# Mutating a helical minibinder against a bacterial Hpt domain

The starting design was an 86-residue, three-helix minibinder that laid its second helix across a mostly helical surface of the target, an Hpt domain-containing protein from a Chitinophagaceae bacterium.

Target: MSEDLIDYSFLEELSGGAPQYKYDILGIFLDTMNEGLHNLANHITSDDFEAIEKQAHALKSPSGIVKVKGMHEIFQKIEHLGRERTGKEEIMQLFAEVQSTYQAAKPILEEERAKNEKLLDKEE

Starting binder: QSVRDILMGFIQRLLNRLERLRKRNRKLPSKASKKIKRKINRLNKRLIRLQFRAGNAGDDPAEAEEAEEVEEEIDEVEEEIAELEQ

Predicted complex (target, then binder):
């Protein structure tokens, strides 16, 4: 069982605790992951290794800023395999793992975003 | 030191300038404040997307082109912020 699925420490450092920044970055992260994982699934189905590499590359950095456990490393592995144009079965296993992790993290991130929305309403 | 750290620092300074603009904007009449608030929110989101891209910037030659593109876009955002500060 994960003890810390999401490590908020870097996000707190970047935000300085500012609710507007946290609300926006969590929203953009969720949109980026929802769209990016959908596209990555399509690229894997199409055996488009160049697109797999590029999509995994694009998802790696957001996962390093909003630190959901293991996601950055999984995208790095998928990116590497896509660059080498090999390992589709391993890519599929890694994708299933990162998708499962994100689905577990998603409601937690949404709740954190909603907390910051409430703080913004109070500031008005 | 690193290209990533330099870009992230620049982006953070621009985010701080936007926050100061947000505070100043609260003092304006409602109609003027609403238009400026939309611009500030749009620039804030653009800077966050640049943070995500800057996170992959490094010393690797393959990442140098991406870092240059990010830097150019940061400069464009800075110009828009400077216009709002006028």
């Amino acid at each position: 069982m994960s003890e810390d699925l999401i490590d908020y420490s870097f996000l707190e450092e970047l935000s300085g605790g500012a609710p507007q920044y946290k609300y926006d970055i969590l929203g953009i992260f969720l949109d980026t992951m929802n769209e990016g994982l959908h596209n990555l699934a399509n690229h894997i189905t199409s055996d488009d290794f160049e697109a797999i590499e590029k999509q995994a590359h694009a998802l790696k950095s957001p996962s390093g800023i909003v630190k959901v456990k293991g996601m950055h490393e999984i995208f790095q592995k998928i990116e590497h395999l896509g660059r080498e144009r090999t390992g589709k079965e391993e890519i599929m296993q890694l994708f299933a793992e990162v998708q499962s992790t994100y689905q577990a993290a998603k409601p937690i991130l949404e709740e954190e975003r909603a907390k910051n929305e409430k703080l913004l309403d109070k500031e008005e | 030191q690193s290209v990533r750290d330099i870009l992230m620092g620049f982006i953070q300074r621009l985010l701080n300038r936007l926050e100061r603009l947000r505070k100043r904007n609260r003092k304006l009449p409602s109609k003027a404040s609403k238009k400026i608030k939309r611009k500030i929110n749009r620039l804030n989101k653009r800077l966050i997307r640049l943070q995500f891209r800057a996170g992959n910037a490094g010393d690797d030659p393959a990442e140098a082109e991406e870092a240059e593109e990010v830097e150019e876009e940061i400069d464009e955002v800075e110009e828009e912020i400077a216009e709002l500060e006028q």

On helix 2, binder I48 and F52 covered a largely hydrophobic patch formed by target Y21, I25, I28, F29, P62 and I65. Around them, binder N44, Q51 and N56 hydrogen-bonded to target D24, Y21 and H57, respectively. Helix 1 lay against target L14, Q20 and Y21, while binder R26 and K37 formed salt bridges with target E123 and E124.

All structures and binding outcomes here are computer predictions, not measurements. Each candidate was made from, and compared with, the best binder so far, called the reference.

## R4G, N16R, L28H and A82E

This candidate came out ahead in the prediction and became the reference. None of the mutated positions had a steady contact with the target before or after. Binder Q12 gained packing against target L14, but the contacts otherwise left the improvement unexplained.

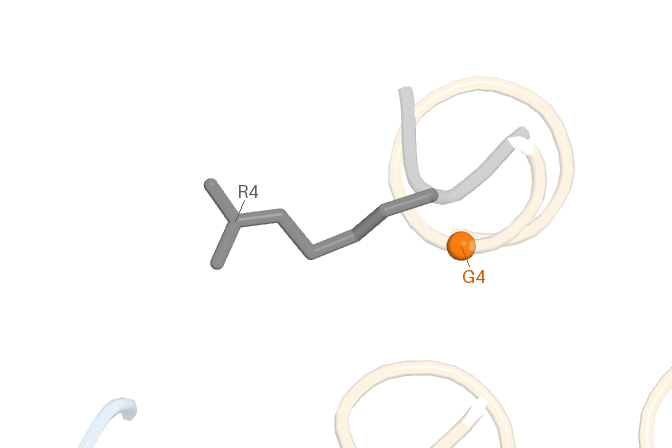
Binder R4G, with no target residue near enough to draw; close-ups show old side chains in gray, new ones in orange and target residues in blue. In every panel, a dashed line is a polar contact in that particular model; some don't hold up in repeat predictions, and the text doesn't count them.

## R26N, I48M and G55S

Computed binding went down sharply. Binder M48 reached the same target residues as isoleucine, and S55, like glycine, only grazed target S61. However, R26N removed a faint contact with target E123, and binder F52 lost its backbone hydrogen bond to target S61. Helix 2 may have been seated less well.

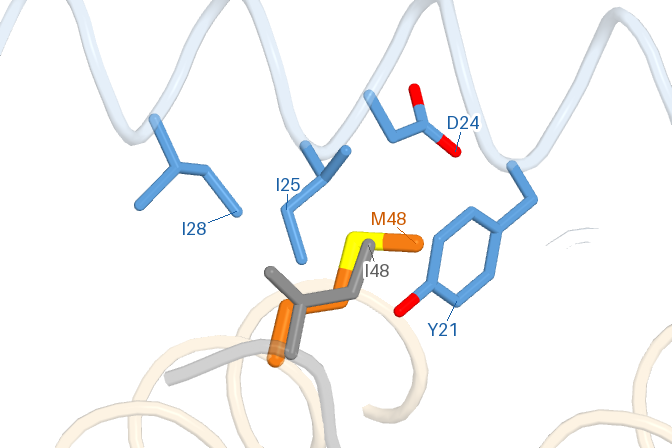
Binder I48M beside target Y21, D24, I25 and I28.

## L15S, K37L, F52H and E63I

These mutations were predicted to be very damaging, and the binder could not be placed reliably. In the reference, binder L15 had rested on target Y21, K37 had paired with target E124, and F52 had covered the hydrophobic patch. Making hydrophobic contacts polar while removing a paired charge plausibly undermined the interface.

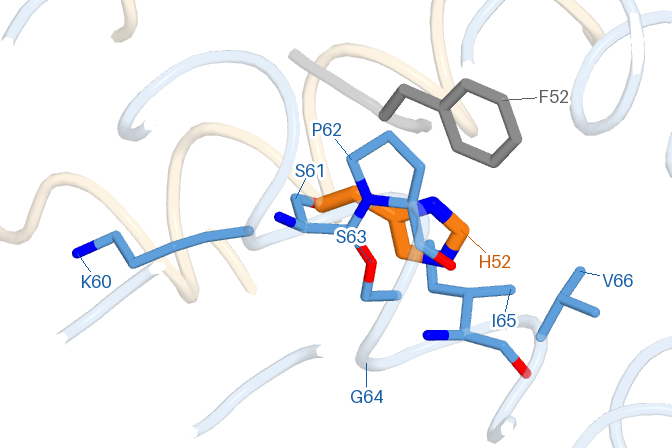
Binder F52H, overlaid on the earlier design's pose, near target S61, P62 and I65.

## K45N, R49M, F52L and N56L

The candidate was expected to be a much weaker binder and had no dependable bound arrangement. Binder K45, R49 and F52 had all leaned on target I28, and leucine could not reproduce the side-chain hydrogen bonds from binder N56 to the target backbone. Any of these changes could have contributed.

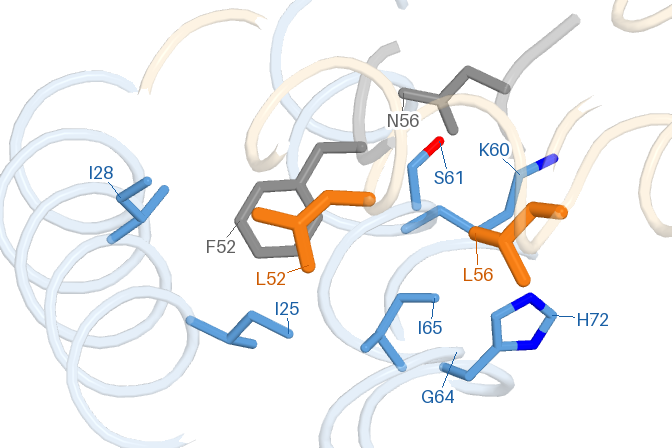
Binder F52L and N56L near target I25, I28, S61 and I65.

## Q12T, K27A and V70I

This set was predicted to be helpful and was carried forward. The shorter binder T12 only brushed target L14, giving up glutamine's packing and its hydrogen bond to that residue's backbone. Binder positions 27 and 70 made no lasting target contact. The bond appeared dispensable, though the contacts did not explain the gain.

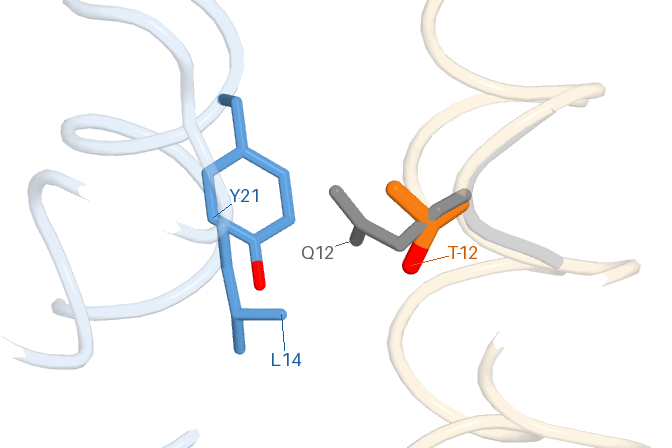
Binder Q12T beside target L14 and Y21.

## D5E, M8I, I40L and E80Q

Computed binding went up, making this the new reference. Binder I8 touched target L14 and I65 more lightly than methionine had, and the other mutated positions stayed out of the interface. Binder T12 now settled against target L14, while binder N56 lost its hydrogen bond to the target S61 backbone. Repacking around target L14 may have helped, but no mutation was tested alone.

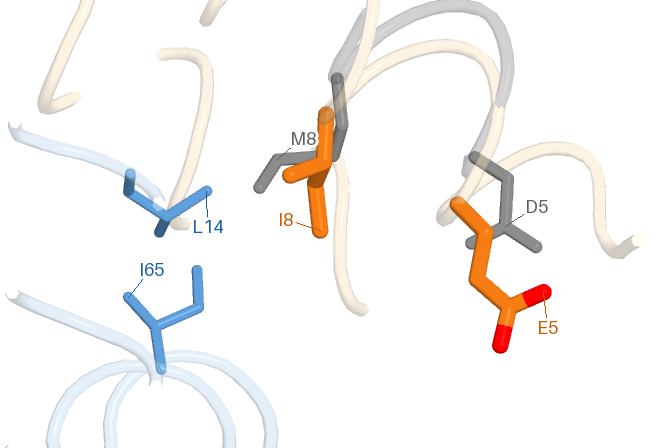
Binder M8I and D5E, with target L14 and I65.

## R22L, R49M and F52L

This candidate fell far behind in the prediction, with no trustworthy placement on the target. Leucine kept binder position 52 hydrophobic but probably could not span the patch as the aromatic ring had. Replacing the binder arginines that had lain against target Q20 and I28 may also have mattered.

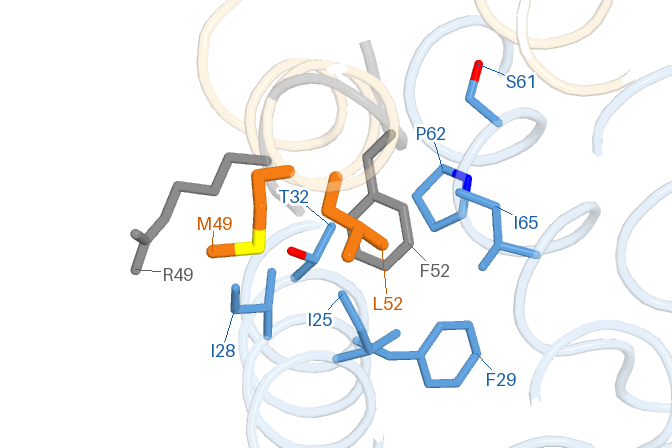
Binder F52L and R49M among target I25, I28, F29, P62 and I65.

## I8A, L15F, N41H and Q51V

The combination was predicted to be very harmful. Binder Q51 had hydrogen-bonded to target Y21, whereas valine lay against target L14 and I65. The larger binder F15 reached target L14 as well as Y21, and the helix 1 backbone gained hydrogen bonds to that tyrosine. Meanwhile, binder I48 lost contact with it, and binder K37 lost its salt bridge. The new contacts apparently could not replace the old.

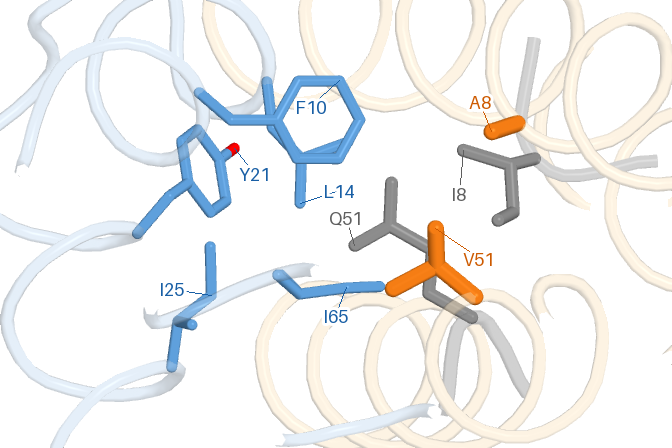
Binder Q51V and I8A near target L14, Y21 and I65.

## R22A, N44L and K45E

Computed binding dropped steeply. Binder A22 no longer reached target Q20, and N44L traded a hydrogen bond to target D24 for packing against target Q20 and Y21. Binder E45 kept target I28 but lost D24, as might be expected when an acid replaces a lysine beside another acid.

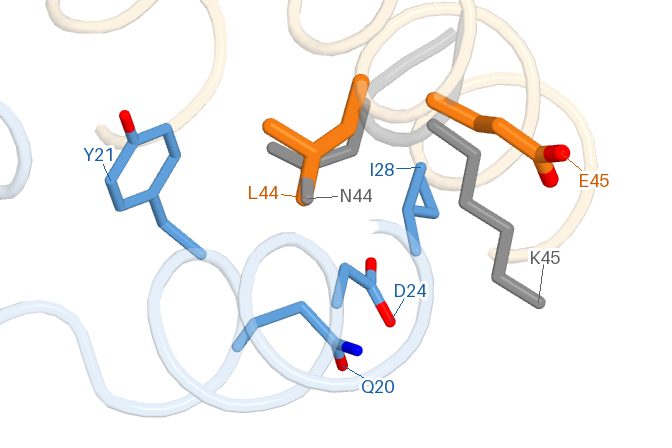
Binder N44L and K45E facing target Q20, Y21, D24 and I28.

## K45Q, I48V and N56H

This candidate was expected to be a weaker binder. Binder Q45 kept lysine's packing partners, and H56 added contacts around target H57, A58 and S61, but the smaller V48 lost target D24. Less bulk and less positive charge near that aspartate may have outweighed the additions.

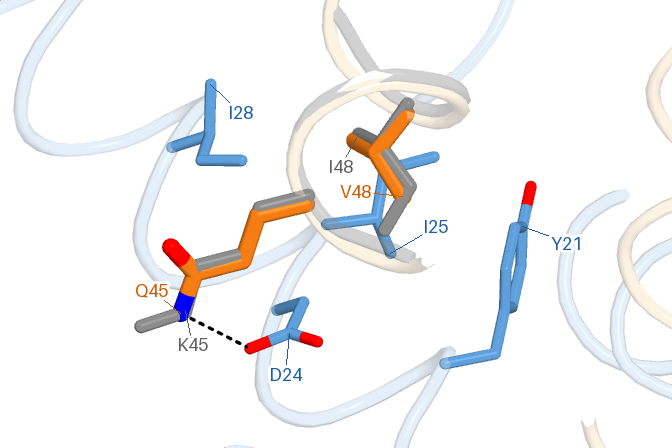
Binder I48V and K45Q against target Y21, D24, I25 and I28.

## E19R, N44Q, G55V and N56D

These mutations were predicted to be tolerated, leaving binding about level, so the reference stayed. Binder R19 hydrogen-bonded to the target G16 backbone, and binder Q44 preserved the bond to target D24. Binder V55 nestled against target S61 and I65, while binder D56 formed a salt bridge with target K60. Lost hydrogen bonds, including that from the binder F52 backbone to target S61, may have offset these gains.

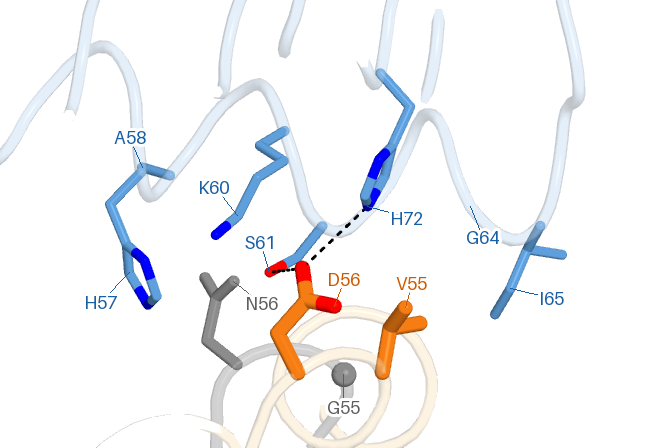
Binder N56D and G55V near target H57, K60, S61, I65 and H72.

## R16G, R22Y, R26Y and Q51V

The candidate came out far behind in the prediction. Replacing the arginines removed their contacts with target E13, Q20 and E123, and neither new tyrosine found a steady partner. As in the earlier Q51V candidate, binder positions 48 and 51 both lost target Y21, suggesting that glutamine helped hold that ring in place.

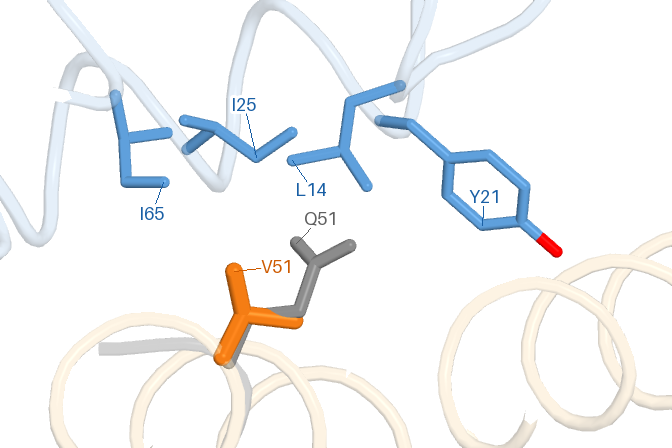
Binder Q51V with target L14, Y21, I25 and I65.

## I8V, R22Q, F52V and E63K

This set was predicted to be severely damaging. Binder V52 retained target P62 and I65 but lost I25, I28 and F29, probably because it was too short. Binder K63 lacked glutamate's hydrogen bond to target H57, and the binder's contacts from position 22 to target Q20 and by salt bridge to target E123 also disappeared.

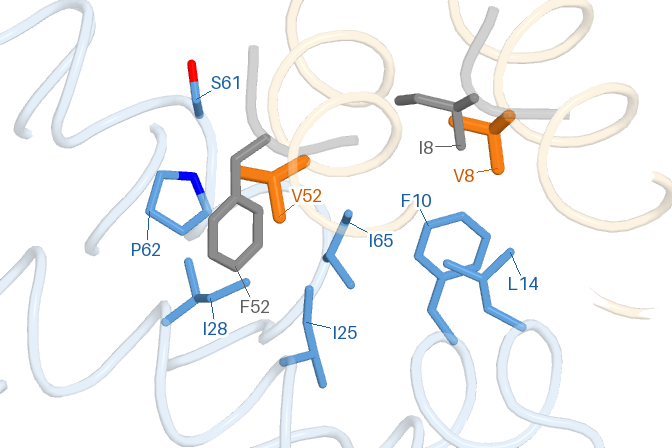
Binder F52V and I8V near target L14, I25, I28, P62 and I65.

## R22S, K45G, F52N and E63Q

A far weaker binder was expected here, and no reliable complex emerged. A small, polar asparagine seemed a poor match for the hydrophobic patch under binder F52. The candidate also shed the long side chains that had met target Q20, D24 and I28, so the blame could not be assigned to one position.

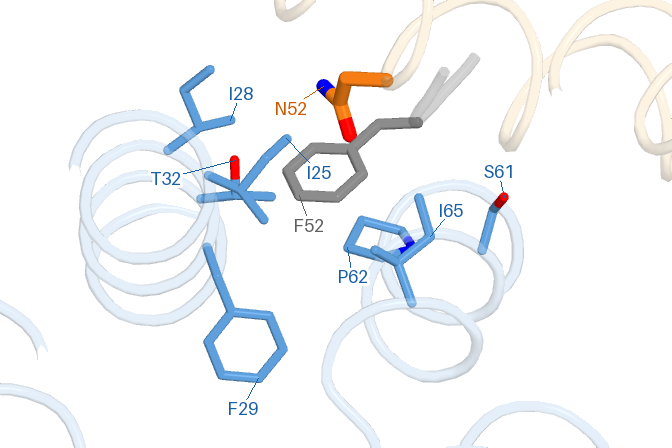
Binder F52N amid target I25, I28, F29, P62 and I65.

## R22Q, K45R, N56A and D59E

Computed binding went down by a wide margin, despite a new salt bridge from binder E59 to target K60. Binder Q22 only skimmed target Q20, binder R45 lost target I28, and binder A56 could hydrogen-bond only through its backbone. The looser packing may have cost more than the charge pair returned.

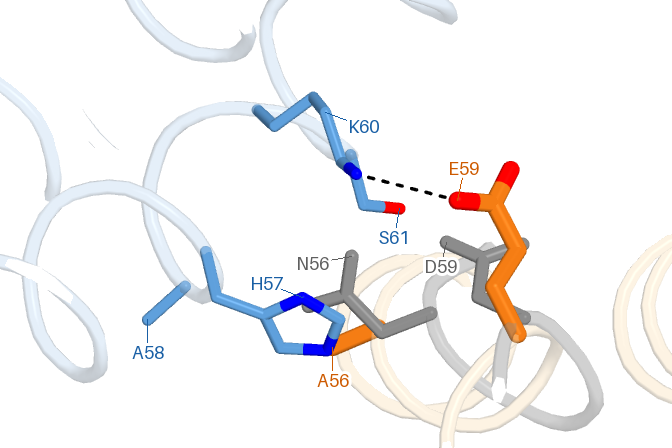
Binder N56A and D59E beside target H57, A58, K60 and S61.

## R26I, R49H, Q51H and N56D

Together these were predicted to be strongly harmful. Binder H49 stayed against target I28, but R26I removed the salt bridge to target E123, and Q51H exchanged target Y21 for L14 and I65. Binder D56 did not pair with target K60 this time, suggesting that its earlier bridge depended on the accompanying mutations.

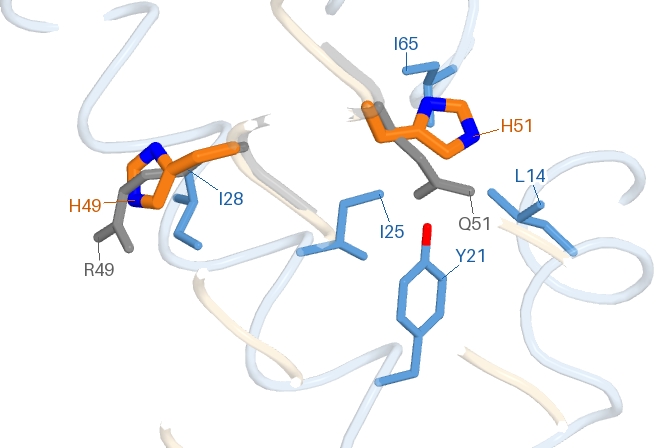
Binder Q51H and R49H near target L14, Y21, I28 and I65.

## R26H, K45N and R49M

The prediction put this candidate far behind the reference. Binder H26 lost target E123, N45 lost target D24, and M49 made only glancing contact with target I28 and T32. Helix 1 also gave up contacts with target E13, L14 and A18. Removing long, positive side chains near target acids was a plausible cause.

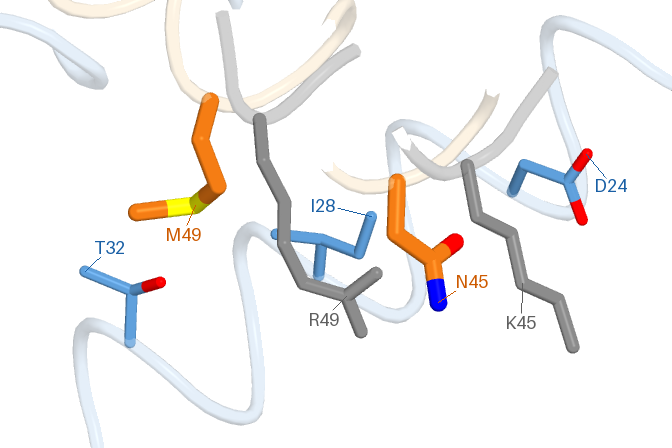
Binder K45N and R49M facing target D24, I28 and T32.

## The resulting design and what the target wants

The best design overall came from D5E, M8I, I40L and E80Q, added to the previously retained R4G, N16R, L28H, A82E, Q12T, K27A and V70I.

Final binder: QSVGEILIGFITRLLRRLERLRKRNRAHPSKASKKIKRKLNRLNKRLIRLQFRAGNAGDDPAEAEEAEEIEEEIDEVEEQIEELEQ

It was expected to be a much stronger binder than the start, with a confidently modelled interface. Its mutations lay at the rim or away from the target, leaving the helix 2 contact residues unchanged.

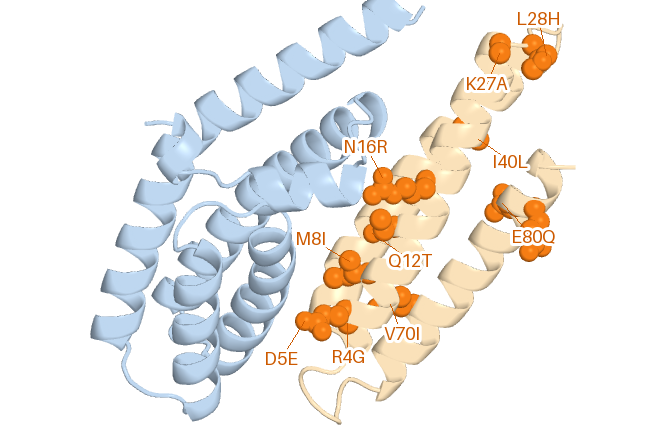
The final complex, with the target in pale blue, the binder in pale orange and side chains that differ from the start as orange spheres.

Because mutations came in groups, the preferences at single positions are inferences. The predictions favored a large aromatic side chain at binder position 52, spanning target I25, I28, F29, P62 and I65, with isoleucine beside it at 48. Target Y21 was best served by binder L15 and a hydrogen-bonding Q51, and target D24 by an amide at binder position 44 and lysine at 45. Long, basic side chains suited the rim, where binder R22, R26, K37 and R49 met target Q20, E123, E124 and I28, respectively. Binder positions 8, 12, 19, 55 and 56 allowed some variation, depending on context.

The predictions argued against making binder F52 smaller or polar, replacing binder Q51, putting an acid beside target D24, or stripping the basic rim, even when new contacts appeared elsewhere.